# Mutations in a minibinder against a Nocardioides nuclear transport factor 2 family protein

Target sequence: MSTTLRGTAPRRARRPLARTAAALTLSLALSWGATACSGDGDEPAGDRTAGQRHTTAAPAPEGPLPTTTTIGRVTGRLAADRRRPLKRQVARVVDGWLDAAYVGGDFPRVGGFRQAFPGFSSGAKDEARRDLRLMTNVGIAGRITGVDVRRRELRLDVLAVRGRPAGVTARVLLVFETEGDVRRRDRVAGRLYLTWRNGGWQVFGYDVSRGRAR

Starting binder, 91 residues: MTREEREVRELVRKYLPPEVFGSIMSILRILYRRSPGERIYDVALDVIESRIEQAEIWLSQTKTPGGKRKLEEEIKRLKELREEVRKLRDG

Backbone model:
């Protein structure tokens, strides 16, 4: 029973499959027991103490492009020292989806796409699972041997209340190329709608489209 | 904990579905705890107003009829909730 915002306009692109998404239970990142009791509270350990972002996370060694995250429109006042933690927190949630759904793991992939939505609310997970070809690479993952990311960007429009972020629209752009029996360039773009709940940012709705790039 | 806090929580629960209720209360608790000297009604009204504004922004962006209808209903209930909290504050 959830107020799920669903935006799936002209989507219906293709899809894939994979498992690591599950491992990603990015919820782990949300649940790594941070001392969220600190400040603005219910935000998870807010400081980039995410272990995976440890200094060893260099993007150069064959890893996918890091997500470029910027703050776009801010409604209300957002304190300057909250911008970087917000970018990291939201990027972590969105990266959990992008990695589990499109670009991470080993290829060919054969399953696990229903678990590609860590950080989504229950309602949003249910909706995304009915849209797997749009929201994951399930339709092609068994026929590709790799994914090469060309663009990976987030722009966050923020609604702030009393100096703290209360709602986020994340405008996502992912462009990637596939190798293997299916070689093409795909574009996934749109909006994810996030709110703070239970100590973390959750995607409760989305409006994503997918198609070929070029 | 306080009677006023319970009154607001019960109004939010009455007017909003569980996921929205949870989000509103999570934000309200943080903001109220960090707003010494303020009445919870005023902090709650700020949170409710911000959620109305956010929902109106999302409504303008959402393309599916089901999504539009859910957001329209949420906005209506949030506006009703706003009036009830104002009554508690002013009474």
């Amino acid at each position: 029973m959830s107020t799920t915002l669903r935006g799936t306009a002209p989507r219906r692109a293709r899809r894939p499959l994979a498992r690591t998404a599950a491992a990603l239970t990015l919820s782990l990142a949300l649940s790594w027991g941070a001392t969220a009791c600190s400040g603005d509270g219910d935000e998870p350990a807010g400081d980039r103490t995410a272990g995976q972002r440890h200094t060893t996370a260099a993007p150069a060694p064959e890893g996918p492009l890091p997500t470029t995250t910027t703050i776009g429109r801010v409604t209300g006042r957002l304190a300057a020292d909250r911008r970087r933690p917000l970018k990291r927190q939201v990027a972590r949630v969105v990266d959990g989806w992008l990695d589990a759904a499109y670009v991470g793991g080993d290829f060919p992939r054969v399953g696990g796409f229903r678990q590609a939505f860590p950080g989504f609310s229950s309602g949003a997970k249910d909706e995304a699972r009915r849209d797997l070809r749009l929201m994951t690479n399930v339709g092609i993952a068994g026929r590709i041997t790799g994914v090469d990311v060309r663009r990976r960007e987030l722009r966050l429009d923020v609604l702030a209340v009393r100096g703290r972020p209360a709602g986020v629209t994340a405008r996502v752009l992912l462009v990637f190329e596939t190798e293997g029996d299916v070689r093409r360039r795909d574009r996934v773009a749109g909006r994810l709608y996030l709110t703070w709940r239970n100590g973390g940012w959750q995607v409760f709705g989305y409006d994503v489209s997918r198609g070929r790039a070029r | 904990m306080t009677r006023e806090e319970r009154e607001v929580r019960e109004l939010v629960r009455k007017y909003l579905p569980p996921e929205v209720f949870g989000s509103i209360m999570s934000i309200l608790r943080i903001l109220y705890r960090r707003s010494p000297g303020e009445r919870i009604y005023d902090v709650a009204l700020d949170v409710i107003e911000s959620r109305i504004e956010q929902a109106e922004i999302w409504l303008s962006q959402t393309k599916t009829p089901g999504g539009k209808r859910k957001l329209e209903e949420e906005i209506k209930r949030l506006k009703e909730l706003r009036e009830e909290v104002r009554k508690l504050r002013d009474g």

The site centred on the target's β-strands, with the hydrophobic Leu159, Val161, Ala166, Tyr193, Trp196 and Phe204 and the positively charged Arg162 and Arg164. The binder met it mainly through helices 2 and 3. All structures and binding changes were computed, with nothing measured at the bench. Each variant was compared with its parent, the best design up to that point.

## Ile30→Tyr

Binder Ile30, in helix 2, rested against target Asp42. Predicted binding was impaired in the Tyr variant, which could not be placed reliably on the target. The larger ring may have been hard to accommodate, and Ile stayed.

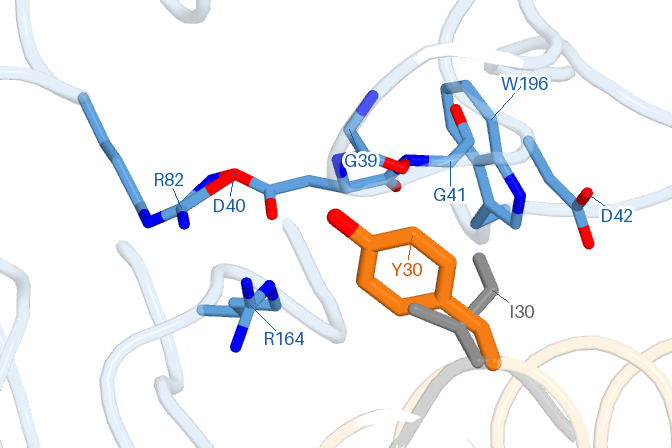
Ile30→Tyr overlaid on the parent's pose, with the old side chain gray, the new one orange and target residues, including Asp42, Arg164 and Trp196, blue. In every panel, a dashed line is a polar contact in that particular model; the text goes by what most predictions agree on, which may be fewer bonds.

## Leu31→Gln

Next along the helix, Leu31 lay against target Val161, Arg162 and Arg164. Gln was predicted to be strongly detrimental and gave no dependable model of the complex. A polar amide is probably a poor partner for valine and the aliphatic stems of the arginines.

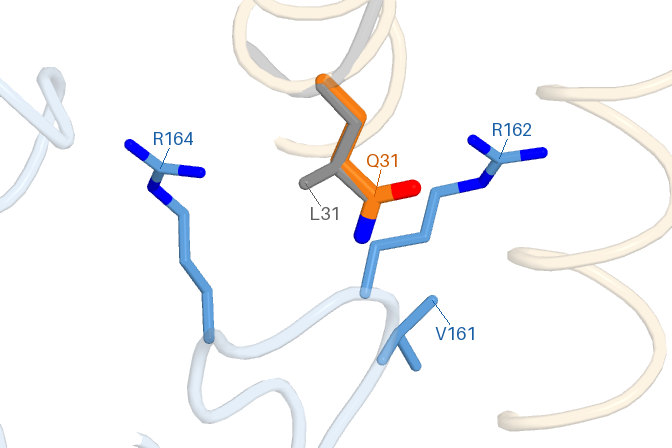
Leu31→Gln on the parent's pose, beside target Val161, Arg162 and Arg164.

## Glu53→Leu

In helix 3, Glu53 touched target Leu159. The computed effect of Leu was favorable, and this variant became the parent. The binder shifted, with its new leucine still against target Leu159. A hydrocarbon side chain presumably suits that nonpolar neighbour better than a carboxylate does.

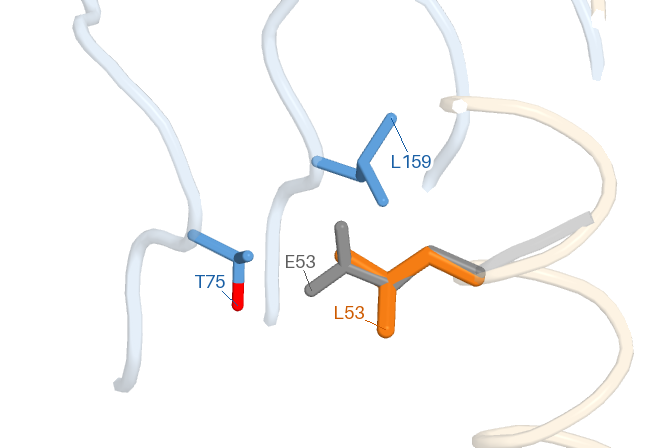
Glu53→Leu with target Thr75 and Leu159.

## Gln54→Ile

Binder Gln54 sat against target Leu159 and Gly167. Modelled binding was severely impaired with Ile, and the binder's placement became uncertain. A β-branched residue may not fit where the slender glutamine approached the strand.

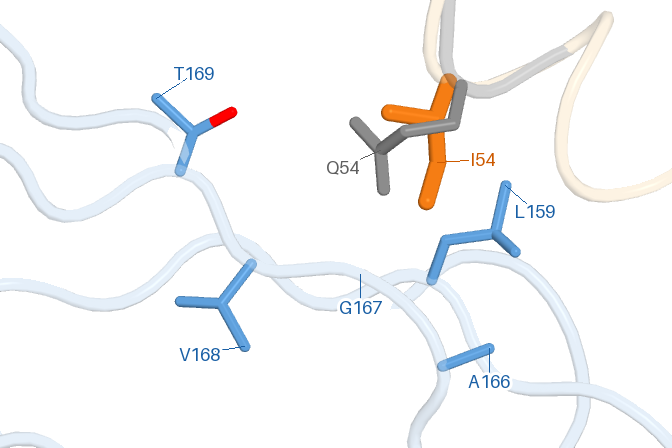
Gln54→Ile on the parent's pose, near target Leu159, Gly167 and Thr169.

## Ser23→Asn

Ser23, in helix 2, hydrogen-bonded to the backbone of target Trp196. Asn was expected to be detrimental, so Ser was kept. In a shifted pose, Asn preserved that bond while also touching and hydrogen-bonding to target Thr195. These contacts do not explain the setback.

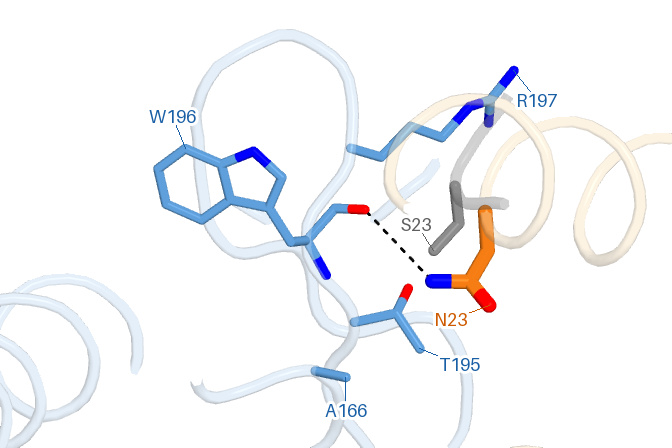
Ser23→Asn with target Ala166, Thr195, Trp196 and Arg197.

## Asp46→Gln and Arg51→Phe

On helix 3, Asp46 formed a salt bridge with target Arg162, while Arg51 grazed target Thr195 and Phe204. Together the mutations had a very unfavorable predicted effect, and no trustworthy pose emerged. Losing the salt bridge is one plausible cause, but this variant cannot apportion the blame.

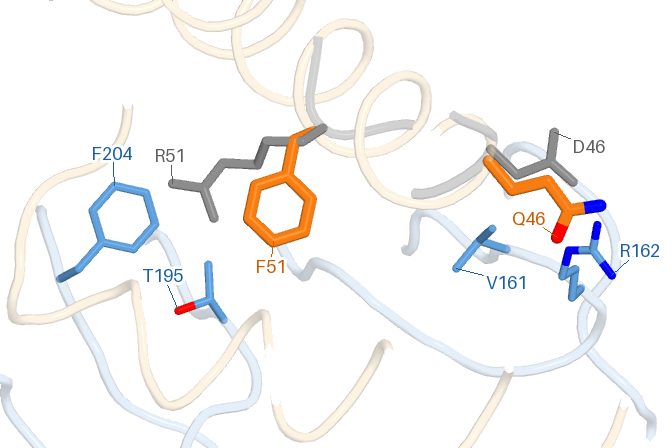
Asp46→Gln and Arg51→Phe on the parent's pose, with target Val161, Arg162, Thr195 and Phe204.

## Val47→Tyr

Val47, also in helix 3, made only glancing contact with target Val161. Computed binding was badly impaired with Tyr, and the complex could not be modelled with confidence. There may be too little room here for an aromatic ring.

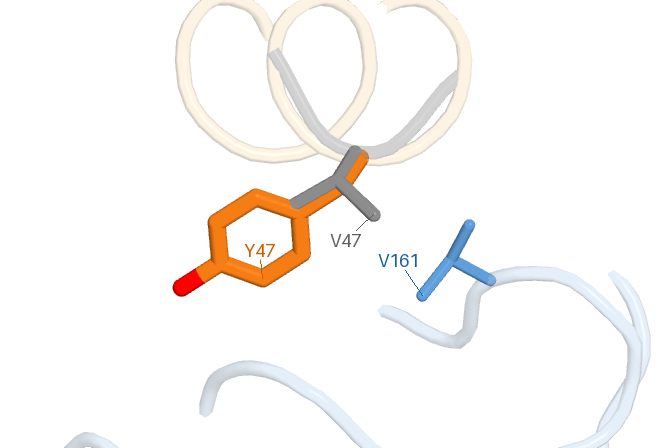
Val47→Tyr on the parent's pose, next to target Val161.

## Val47→Leu

Leu was a milder change to the same valine beside target Val161, adding just one carbon. It too was predicted to be highly detrimental, again without a reliable pose. Both replacements were larger than Val, suggesting a tight space, either at the interface or within the binder.

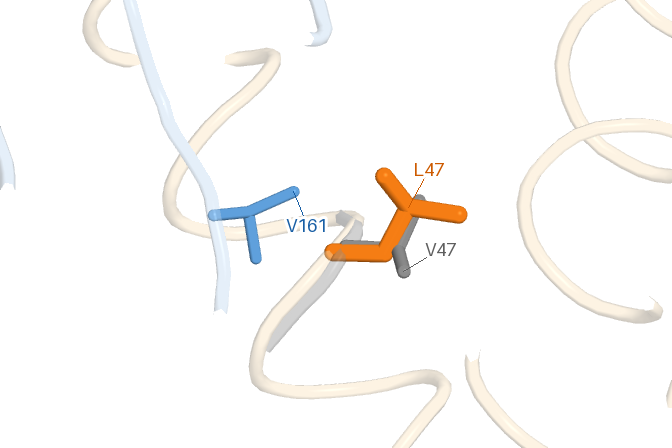
Val47→Leu on the parent's pose, next to target Val161.

## Arg51→Met

Binder Arg51, which brushed target Thr195 and Phe204, was now changed alone. The modelled effect of Met was very unfavorable, leaving the binder's position unresolved. Met is long and flexible like Arg, so the missing feature may be the charged guanidinium group.

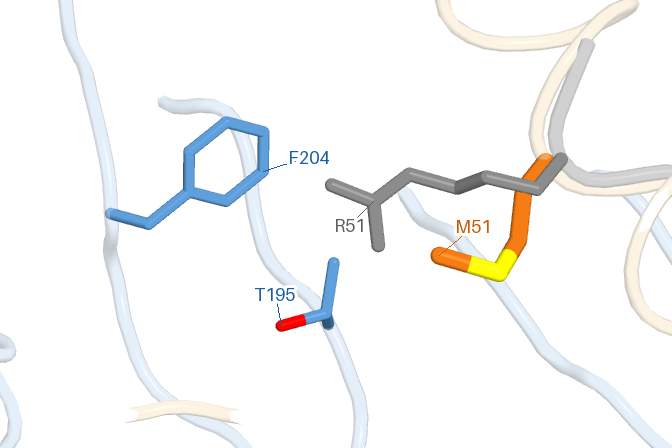
Arg51→Met on the parent's pose, with target Thr195 and Phe204.

## Arg51→Gln

Gln put a neutral, polar group in place of that same lightly contacting arginine. Predicted binding was again greatly impaired, with no convincing placement. Every variant that removed binder Arg51 fared badly, which its sparse target contacts do not account for. Its charge or reach may help organize the binder itself.

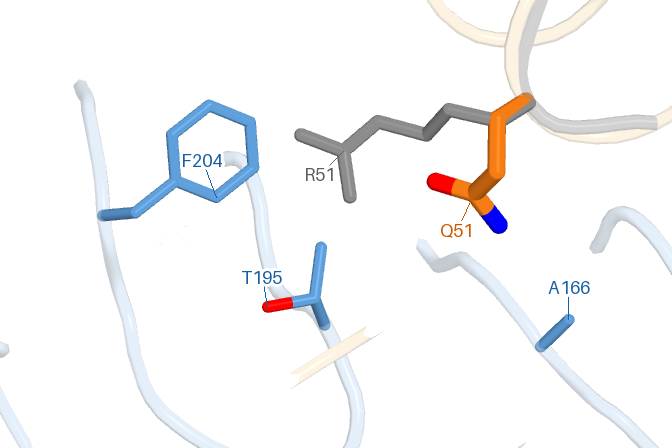
Arg51→Gln on the parent's pose, with target Ala166, Thr195 and Phe204.

## Arg34→Asp and Gly66→Ser

Arg34, in helix 2, lay against target Arg164, bringing like charges together, while Gly66 in helix 4 had no consistent target contact. The pair of mutations was predicted to be beneficial, and both joined Leu53 in the new parent.

As the pose shifted, binder Asp34 formed a salt bridge with target Arg164, and binder Ser35 gained a hydrogen bond to target Arg162. Binder Ser66 found no lasting partner. Turning repulsion into attraction is the likelier explanation, although neither mutation was tested alone.

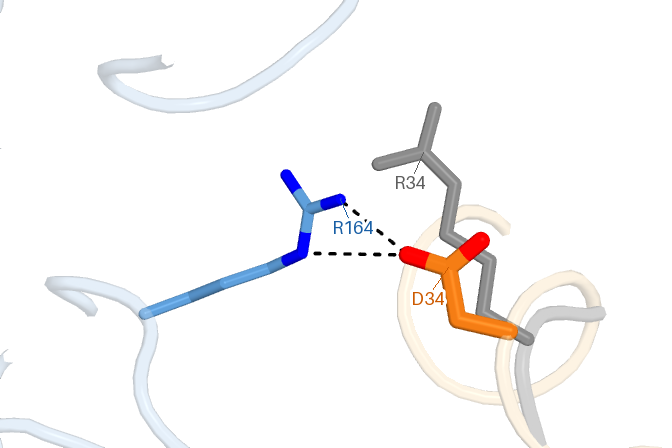
Arg34→Asp with target Arg164.

## Ser26→Gln

Ser26, in helix 2, touched target Arg197 and hydrogen-bonded to the backbone of target Asn198. The computed effect of Gln was strongly unfavorable. It kept the Arg197 contact but lost the backbone bond. The binder moved, its Leu53 reaching target Thr75 and its Ser35 losing the bond to target Arg162. Serine's short reach probably suits the close approach to this loop.

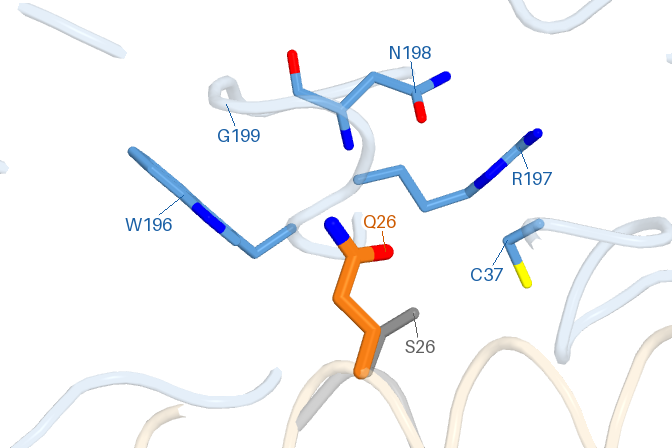
Ser26→Gln near target Trp196, Arg197 and Asn198, with the parent overlaid on the new pose.

## Ile27→Tyr

Binder Ile27 nestled against target Ala166 and Trp196. Modelled binding was impaired in the Tyr variant. Yet Tyr kept those partners, reached target Val161 and Pro165, and hydrogen-bonded to the target backbone at Arg164 and Pro165. The contacts offer no explanation, though the accompanying shift in pose may have carried a cost.

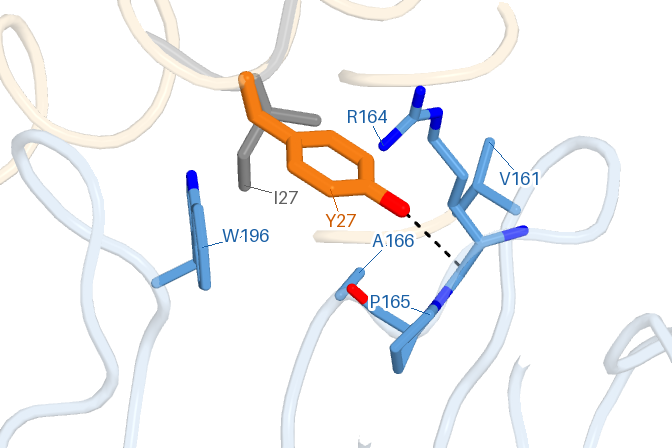
Ile27→Tyr among target Val161, Arg164, Pro165, Ala166 and Trp196, with the parent overlaid on the new pose.

## Val43→Tyr

Val43, in helix 3, just reached target Arg162. Tyr was expected to be severely detrimental. The ring lay against that arginine, but the binder shifted: its Leu31 and Ser50 came off target Val161, and its Ser35 lost the bond to target Arg162. The added bulk seems to have pried this patch apart.

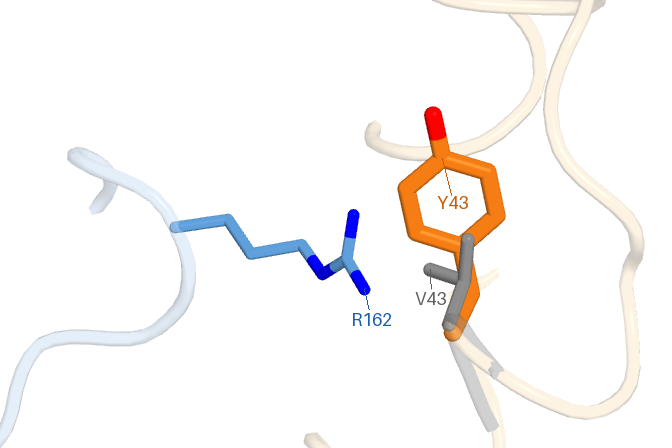
Val43→Tyr beside target Arg162, with the parent overlaid on the new pose.

## Lys70→Arg

Lys70, in helix 4, had no persistent contact with the target. The predicted effect of Arg was essentially nil, so Lys remained. Arg only skimmed target Glu127, probably too lightly for a swap between positive residues to matter.

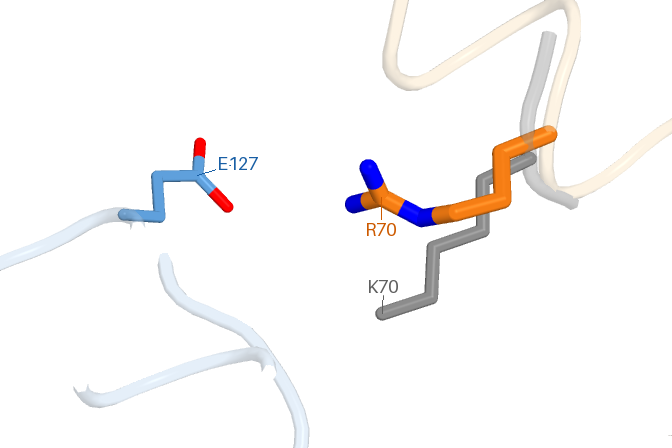
Lys70→Arg near target Glu127, with the parent overlaid on the new pose.

## Glu38→Trp

Glu38, in the loop between helices 2 and 3, formed a salt bridge with target Arg162. Computed binding was impaired with Trp. The indole rested on that arginine, and a shift brought binder Ser50 against target Leu159. This packing apparently did not make up for the lost charge pair.

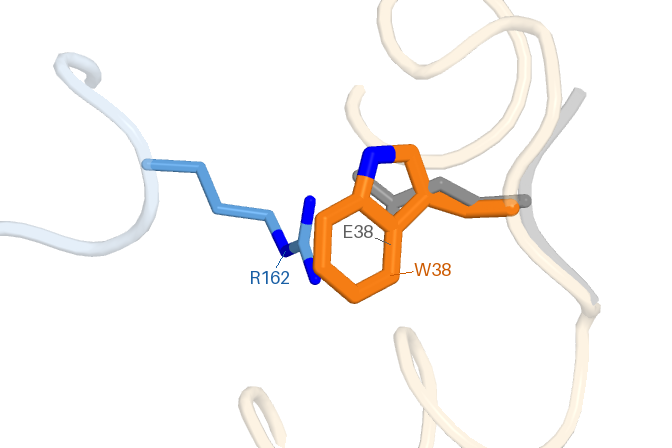
Glu38→Trp beside target Arg162, with the parent overlaid on the new pose.

## Gly67→Phe

Gly67, in helix 4, made no stable contact with the target. Phe was predicted to be highly beneficial and was carried forward. Its ring settled against target Tyr193, Phe204 and Gly205, probably covering an aromatic patch that glycine could not reach.

In the adjusted pose, binder Glu19 met target Phe204, binder Trp58 met target Thr195, and the backbone of binder Thr64 hydrogen-bonded to target Asp207. A hydrogen bond between binder Ser23 and target Thr195 was lost.

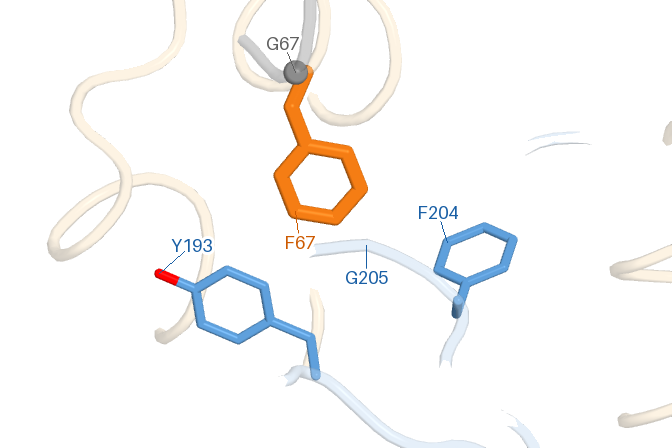
Gly67→Phe with target Tyr193, Phe204 and Gly205.

## Glu53→Leu, Arg34→Asp, Gly66→Ser and Gly67→Phe together

The best design carried these four mutations. Its predicted binding was far better than the starting binder's, and its interface was modelled with confidence.

Final sequence: MTREEREVRELVRKYLPPEVFGSIMSILRILYRDSPGERIYDVALDVIESRILQAEIWLSQTKTPSFKRKLEEEIKRLKELREEVRKLRDG

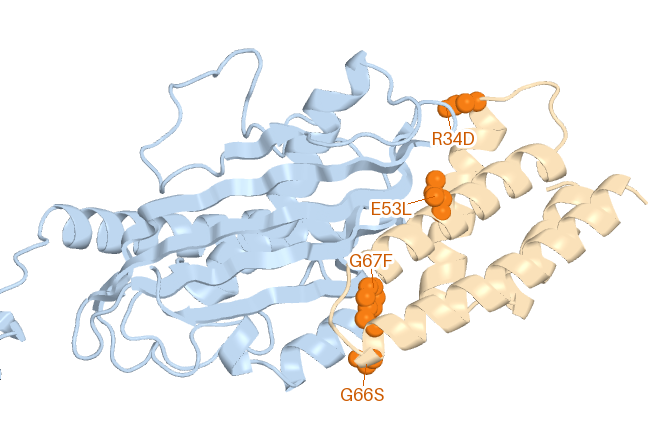
The final complex, with the target pale blue, the binder pale orange and the mutated side chains Asp34, Leu53, Ser66 and Phe67 as orange spheres.

## What this target wants from a binder

The predictions favor nonpolar cover for the target's strands: aromatic Trp58 and Phe67 over target Tyr193 and Phe204, Leu53 on target Leu159, Leu31 on target Val161, and Ile27 against target Ala166 and Trp196. They also favor acidic partners for the arginines, with binder Glu38 and Asp46 at target Arg162 and probably binder Asp34 at target Arg164. Small serines at binder positions 23 and 26 suit the target backbone at Trp196 and Asn198, while the binder's loop at 62–64 hydrogen-bonds to target Asp207.

The same predictions argue against extra bulk at binder positions 23, 26, 27, 30, 43 and 47, a polar residue at 31, and trading the acid at 38 for a ring. Binder Gln54 and Arg51 are best left in place, the latter despite how lightly it touched the target.